The starting design is a 122-residue nanobody modeled against 7,8-dihydroneopterin aldolase, a folate biosynthesis enzyme from Bacilli. It rests on a short helix, neighboring strands and a long loop of the target.

Target sequence: MDYIHLNDMEFYGYHGALPEENKLGQRFRLTVSLATDLADAGQTDDLSKTVNYAEVYEMCKRIVEGEAVRLIETVAETIAGTVMTDFAEKVIGVRVVLVKPDPPIHGHYASVAVEIKRGRFS

Starting nanobody: EVQLVESGGGVVQPGGSLRLSCAASGFTSNRYFMYWYRQAAGIERELIASIDGDGFTGYVDSVKGRFTISRDNSENTMYLQMNSLRAEDTGLYYCARYGTSIGSPSGLYKYWGQGTLVTVSS

Folding the sequences together gives this model.
Amino acid sequence: MDYIHLNDMEFYGYHGALPEENKLGQRFRLTVSLATDLADAGQTDDLSKTVNYAEVYEMCKRIVEGEAVRLIETVAETIAGTVMTDFAEKVIGVRVVLVKPDPPIHGHYASVAVEIKRGRFS
Amino acid sequence: EVQLVESGGGVVQPGGSLRLSCAASGFTSNRYFMYWYRQAAGIERELIASIDGDGFTGYVDSVKGRFTISRDNSENTMYLQMNSLRAEDTGLYYCARYGTSIGSPSGLYKYWGQGTLVTVSS
């Protein structure tokens, strides 16, 4: 299985369950991995046979910087669902990793993240 | 054992400057958001600024351009530089951060300092 990875995209958003998160926001780090067949595009050097990762980036930006929700699970689900709908021609599976690099929760960890997979991602 | 202590408040003329400090102790990590709030007489506490563990900042509109939040993680101290002070900036200034409370099954508790008084008058 071949993959396109958009690694460690950084956005500023207002998602979270705490009023401070919703009012002043925070940084989020996002990795999106697309399961797709790259052989034909790579063998023919044909842009029309691969996924336009700039379009995927802009979609991710609109969602993470858009209307605030309480849970990062909800943000990740929205991203995965949108990928599987809007890029269905070439993408058969998606993995989304969404990170709060500086969560407000005190603990002995560097960050908090969710990871989801949808479609035929393995 | 958890403690937040504000200092640096005082009396200043309009247009003047003050620098507030918030010393934090008893927390297990310095990789977290810290917040400044203020409270004028007869009004609820107002969130005015935030800073994350890497020094990335947020401000409400009423203080943007006049106030600067910063932190020194080696001394576990947060600062608020207040310039171009106005009479409406008068109030009790608090620092705050989240942590876990003993006996809180929801996990999150917001810790407050005792406040430092800022008076802007001629």

Numbering runs sequentially along each chain and follows no antibody scheme. Target residues are always labeled as such, and all others are the binder's. The structures are computed, so read every effect on binding as a prediction rather than a measurement.

On the helix, target E20 is surrounded by Y35, Y37, Y98 and K110, while L47 lies against target E20, K23 and L24. On the strands, D52 and D54 form salt bridges with target R27, and F56 covers target Y12 and R27. Along the loop, R31 and F33 meet target D102, and T28 touches target H108. Each variant is built on the working design, the best so far, and compared with it.

The first variant is G58A, in CDR2, where the glycine only grazes target L24. Predicted affinity increases, and A58 enters the working design. The added methyl group rests against the leucine, probably filling a little space beside that hydrophobic side chain.

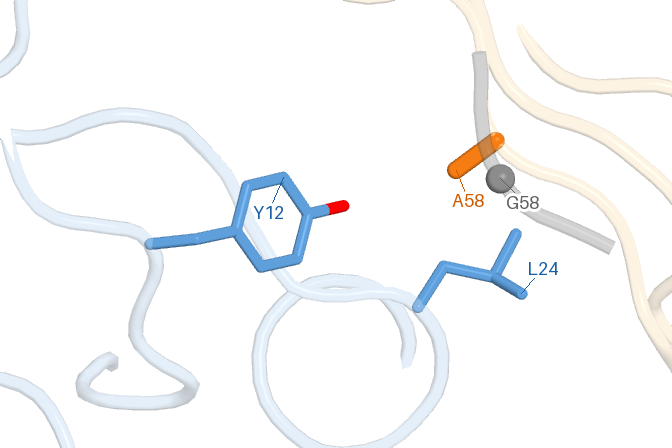
G58A beside target Y12 and L24, with the old residue in gray, the new one in orange and target residues in blue. Dashes in these pictures mark polar contacts in a single prediction; the description keeps to bonds found in a majority of the models.

G53Y+Y59T alters two CDR2 residues that lightly touch target D102 and L24, respectively. It ranks about the same and is set aside. Both new residues remain at the margin, so the extra bulk at position 53 apparently finds little to engage.

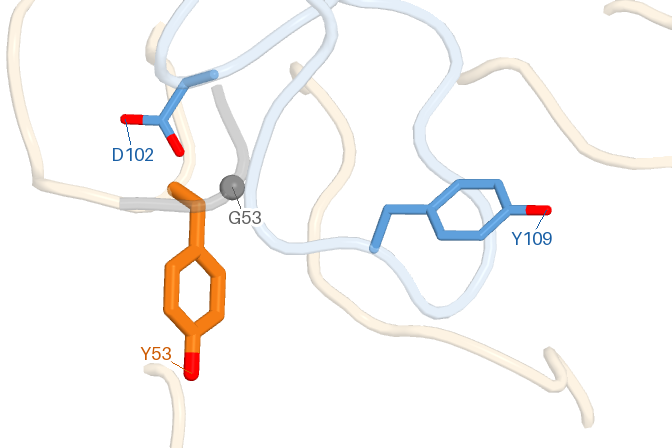
G53Y near target D102 and Y109.

G53A+Y98L changes the same glycine along with the CDR3 tyrosine that contacts target L18 and hydrogen-bonds to target E20. The variant ranks far worse, and its placement on the target is uncertain. Since position 53 has just accepted a much larger residue, losing Y98 is the likelier cause, although the pair does not isolate it.

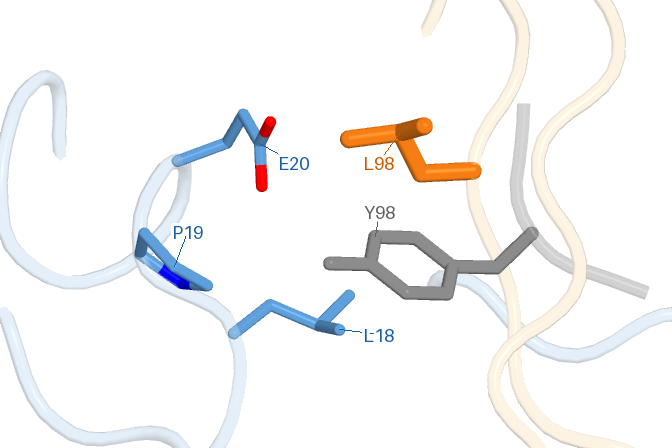
Y98L with target L18, P19 and E20.

Y35N+Y98M replaces two of the tyrosines pressed against target E20. Predicted affinity falls sharply, and no reliable binding pose emerges. Removing both rings plausibly dismantles the enclosure around the glutamate, and methionine cannot donate the hydrogen bond that Y98 supplies.

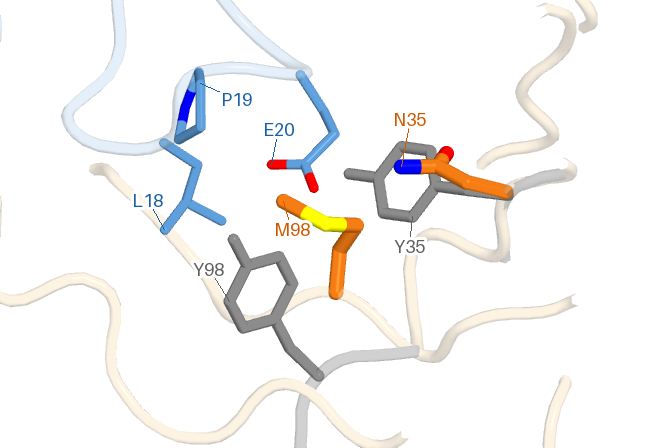
Y35N+Y98M laid onto the working design's pose, beside target L18, P19 and E20.

A58V enlarges the alanine that sits against target L24. This variant is predicted to bind worse, so alanine stays. Valine reaches both target Y12 and L24, and Y32 gains contacts with the target loop, so the contacts do not explain the decline. A branched side chain may be harder to accommodate here.

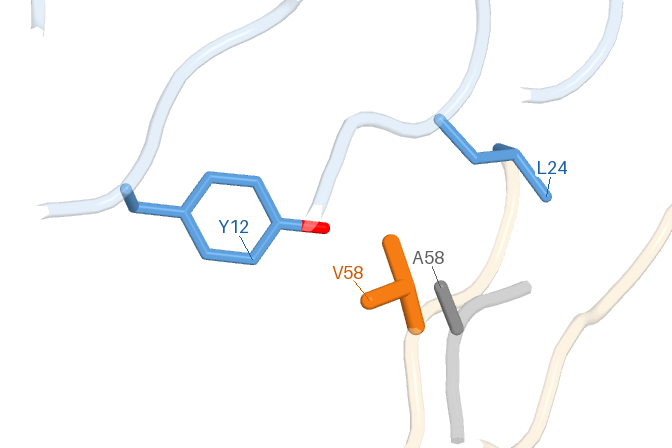
A58V next to target Y12 and L24.

D52P removes a CDR2 aspartate that pairs with target R27 but also lies near the negative charge of target D102. Predicted affinity is essentially unchanged, and the substitution is not kept. Proline contacts target D102, while both D52's and D54's salt bridges and like-charge contacts disappear. Lost attraction and relieved repulsion may roughly cancel.

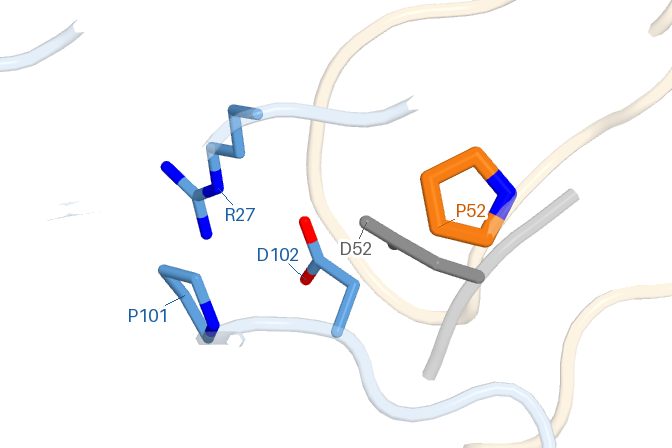
D52P among target R27, P101 and D102.

S29F+N30S+F56G+L108I spans all three CDRs. S29 and N30 have no consistent target contact, F56 lies on target Y12 and R27, and L108 brushes target L18. The combination ranks far worse and cannot be placed with confidence. Loss of the F56 ring is a reasonable suspect, but any of the four could contribute.

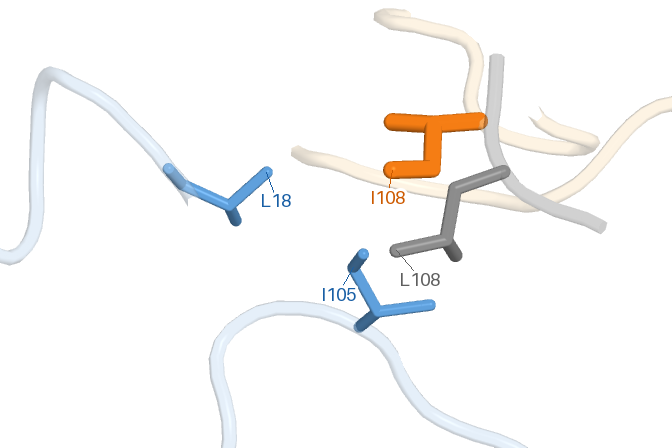
L108I near target L18 and I105.

Y32Q+Y59F replaces a CDR1 tyrosine with no stable target contact and a CDR2 tyrosine at the edge of target L24. Predicted affinity rises, and both substitutions are carried forward. Q32 lies against target P104 and hydrogen-bonds to the backbone of target I105, whereas F59 stays peripheral. This points to glutamine, whose flexible amide suits exposed backbone, though neither change is tested alone.

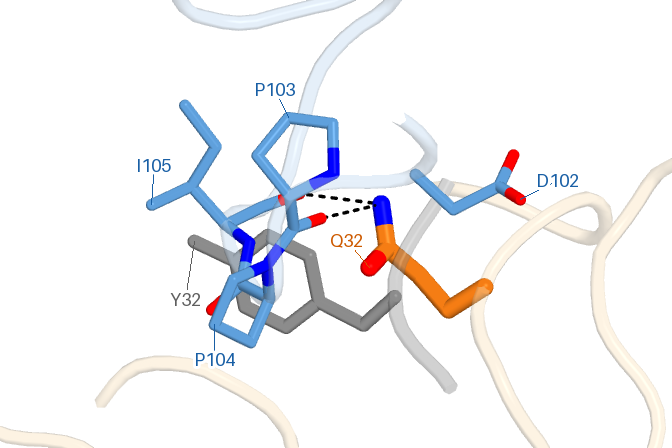
Y32Q alongside target D102, P103, P104 and I105.

F33H exchanges the CDR1 ring that rests on target Q26 and D102 for a smaller, polar one. Predicted affinity decreases. Histidine hydrogen-bonds to the backbone of target D102 and touches target P104, but gives up target Q26. The new bond probably fails to repay the lost packing and the cost of burying a polar ring.

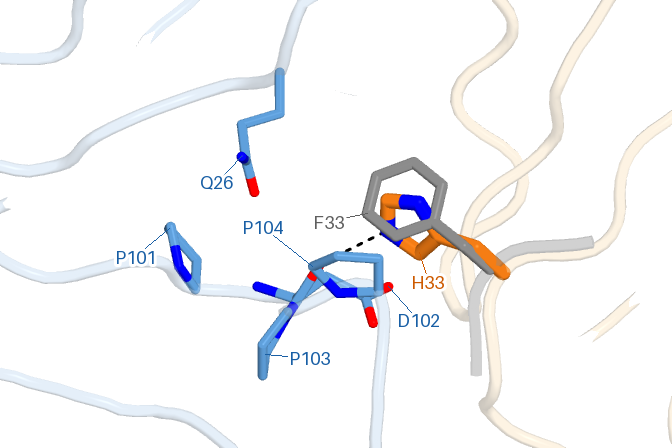
F33H with target Q26 and the target loop from P101 to P104.

A58G+Y98F removes the methyl near target Y12 and L24 and the hydroxyl that bonds to target E20. The pair ranks worse. F98 still contacts target L18 and E20 but makes no hydrogen bond, and F56 slips off target Y12. Reversing the earlier gain at position 58 could account for the decline too, so the hydroxyl's own value remains unresolved.

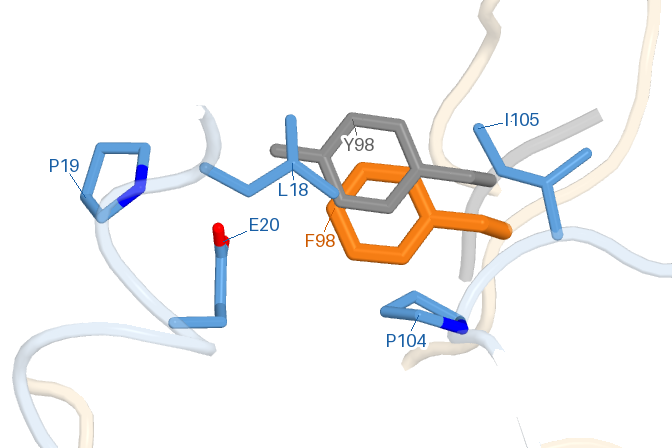
Y98F among target L18, P19, E20, P104 and I105.

D52A+T100P+S101P+G103D combines removal of the aspartate between target R27 and D102 with three CDR3 changes. T100 skims target I105 and H106, while S101 and G103 make no lasting contact. The variant is predicted to bind better, and all four substitutions join the working design. A52 touches target D102 without charge repulsion, P100 meets target H106, and T28 and S29 gain hydrogen bonds to target H108 and G107, respectively. The prolines may also stiffen CDR3, but the credit belongs to the set.

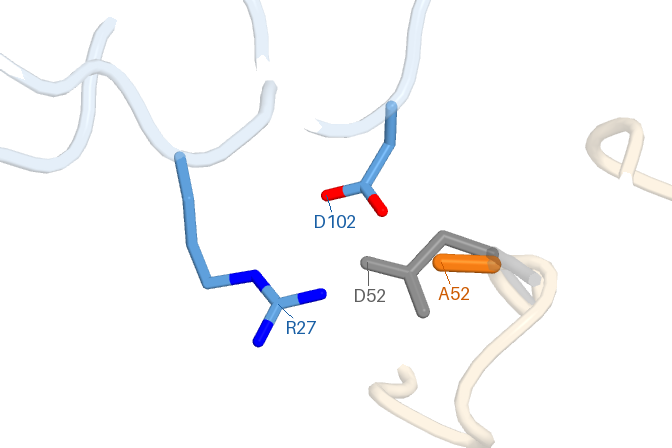
D52A near target R27 and D102.

I102P+S104N changes two CDR3 residues that do not consistently reach the target. The ranking holds about level, and the working design stays as it is. Neither new residue engages the target, which fits the lack of effect.

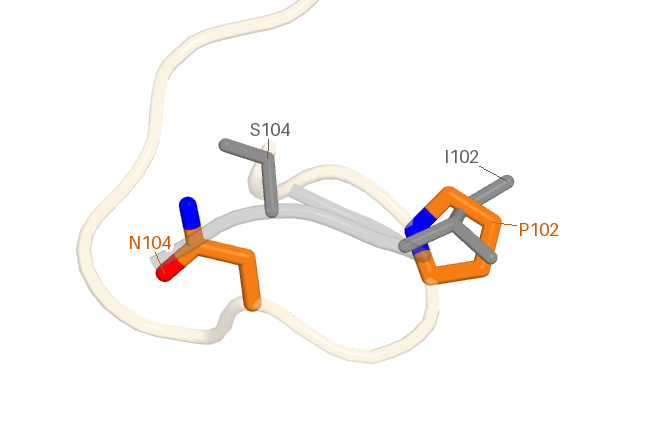
I102P+S104N, with no target residue close enough to draw.

G53S+T57A alters two CDR2 residues that also lack steady contacts in the working design. Predicted affinity increases, and both are retained. S53 just reaches target D102, A57 makes no regular contact, and A52 eases away from target D102. These contacts offer no clear explanation, although an effect on the shape of CDR2 is possible.

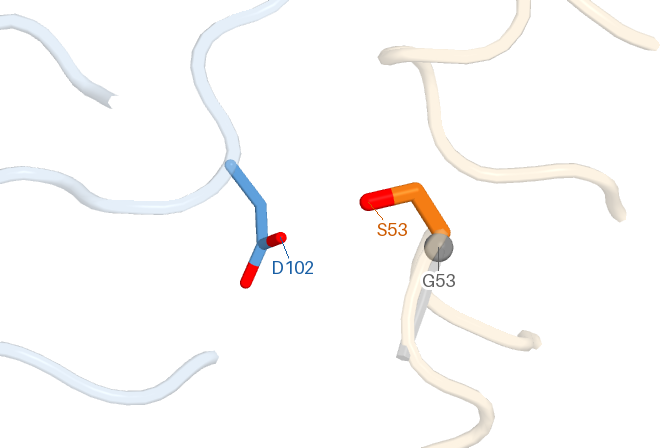
G53S beside target D102.

In F27N+R31S+A58L+P100T, the replaced arginine by now lies against target Y109 and hydrogen-bonds to the backbone of target Y109 and A110. P100 contacts target H106, F27 grazes it, and A58 lightly touches target Y12 and L24. Predicted affinity falls steeply. L58 meets target L24, but S31 loses the arginine's bonds, T100 disengages, and T28 and S29 lose their bonds to target H108 and G107. A general loosening along the target loop seems the likeliest reason.

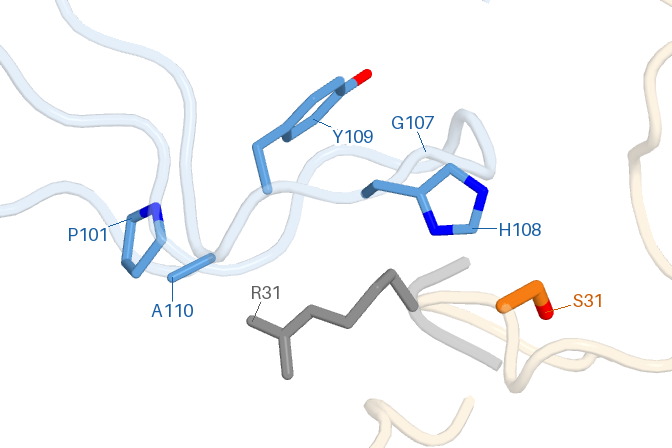
R31S with target P101, G107, H108, Y109 and A110.

A52V+D54E enlarges an alanine that grazes target R27 and D102 and lengthens the aspartate paired with target R27. It ranks far worse. V52 contacts target D102, but E54 forms no salt bridge, and F56 loses target Y12. Keeping the charge evidently does not preserve the geometry, and either larger side chain could be responsible.

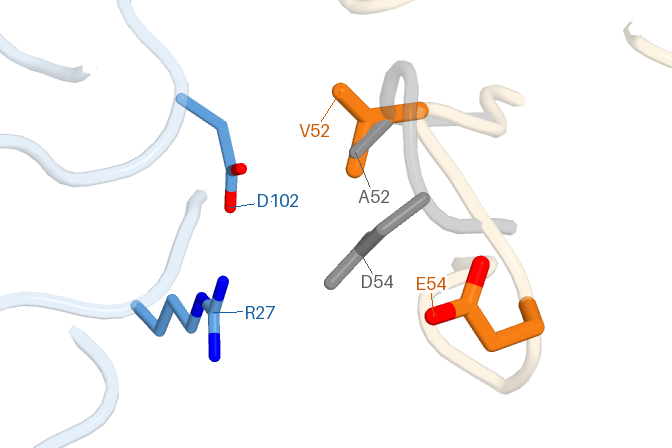
A52V+D54E near target R27 and D102.

F56G, now on its own, strips away the ring covering target Y12 and R27. The variant is predicted to bind worse. Glycine holds neither residue, and new hydrogen bonds from Q32 and S53 apparently do not compensate. This supports a role for the ring's packing, though glycine may also loosen CDR2.

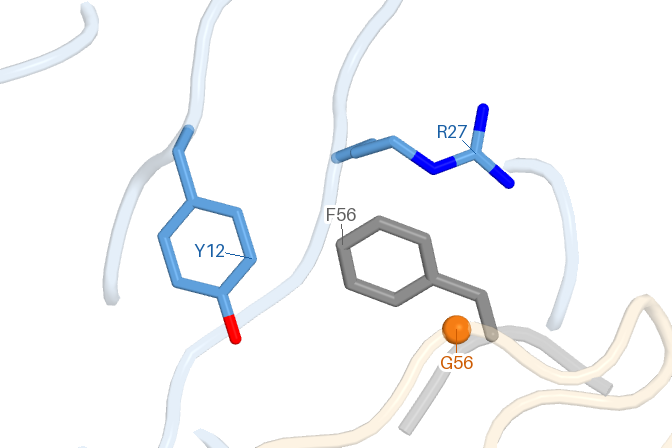
F56G beside target Y12 and R27.

T28Y+R31V+F56E+P100E changes four interface residues. T28 bonds to target H106 and H108, R31 to the backbone of target Y109 and A110, F56 covers target Y12 and R27, and P100 touches target H106. Predicted affinity decreases greatly. Y28 spreads along the target loop, E56 forms a salt bridge with target R27, and E100 hydrogen-bonds to target H106, yet V31 loses the arginine's backbone bonds. That loss, perhaps with the cost of desolvating two glutamates, may outweigh the new contacts.

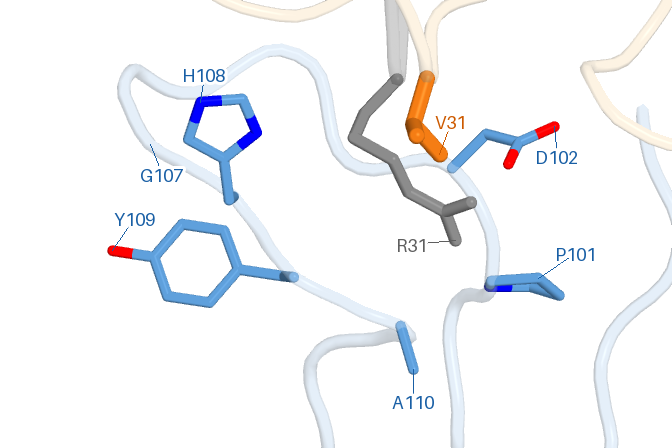
R31V with target P101, D102 and the target stretch from G107 to A110.

R31I+F33H+A58Y+K110N replaces the arginine on target Y109 and A110, the ring on target Q26 and D102, the alanine near target Y12 and L24, and the lysine paired with target E20. It ranks far worse, with no dependable pose to inspect. F33H is already unfavorable alone, and disturbing the loop and helix contacts together probably compounds the damage.

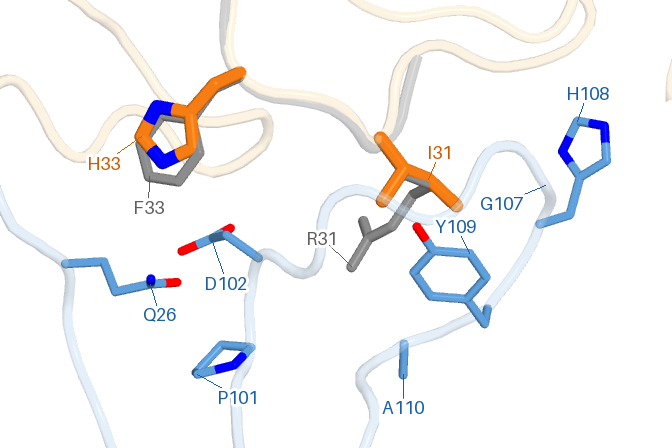
R31I and F33H laid onto the working design's pose, near target Q26, D102, Y109 and A110.

The best design overall is the working design reached with G53S+T57A. It carries Y32Q+D52A+G53S+T57A+G58A+Y59F+T100P+S101P+G103D, ranks far better than the start, and has a confidently predicted interface.

Final nanobody: EVQLVESGGGVVQPGGSLRLSCAASGFTSNRQFMYWYRQAAGIERELIASIASDGFAAFVDSVKGRFTISRDNSENTMYLQMNSLRAEDTGLYYCARYGPPIDSPSGLYKYWGQGTLVTVSS

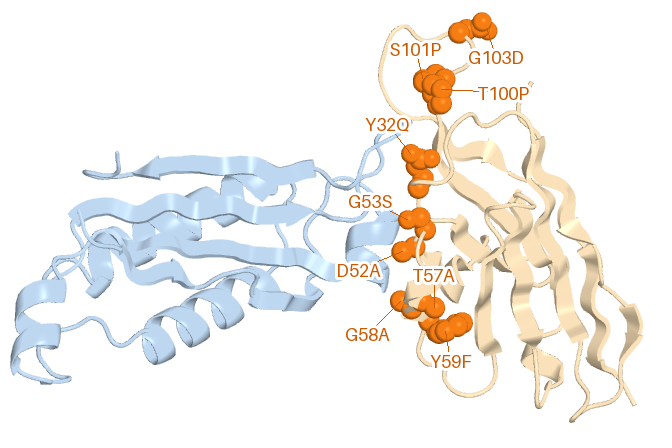
The final complex, with the target in pale blue, the binder in pale orange and side chains that differ from the start as orange spheres.

Against this target, the predictions favor a binder that holds three areas at once. At the helix, they favor enclosing target E20 with tyrosines at 35, 37 and 98 and a lysine at 110, with L47 and a small alanine at 58 beside target L24. On the strands, they favor phenylalanine at 56 over target Y12 and R27, a short acidic side chain at 54 for target R27, and phenylalanine at 33 across target Q26 and D102. Along the loop, they favor hydrogen bonds from T28, S29, R31 and Q32, many of them to target backbone, together with proline at 100 against target H106 and a small neutral residue at 52 near target D102.

Single substitutions support the preferences at 33, 56 and 58, while the rest are inferred from combinations or modeled contacts. The predictions argue against histidine at 33, glycine at 56 and anything larger than alanine among the residues tried at 58, and every variant that replaces R31 or Y98 ranks worse. They also discourage trading an established contact for a new hydrogen bond or salt bridge, since several variants gain one and still lose predicted affinity.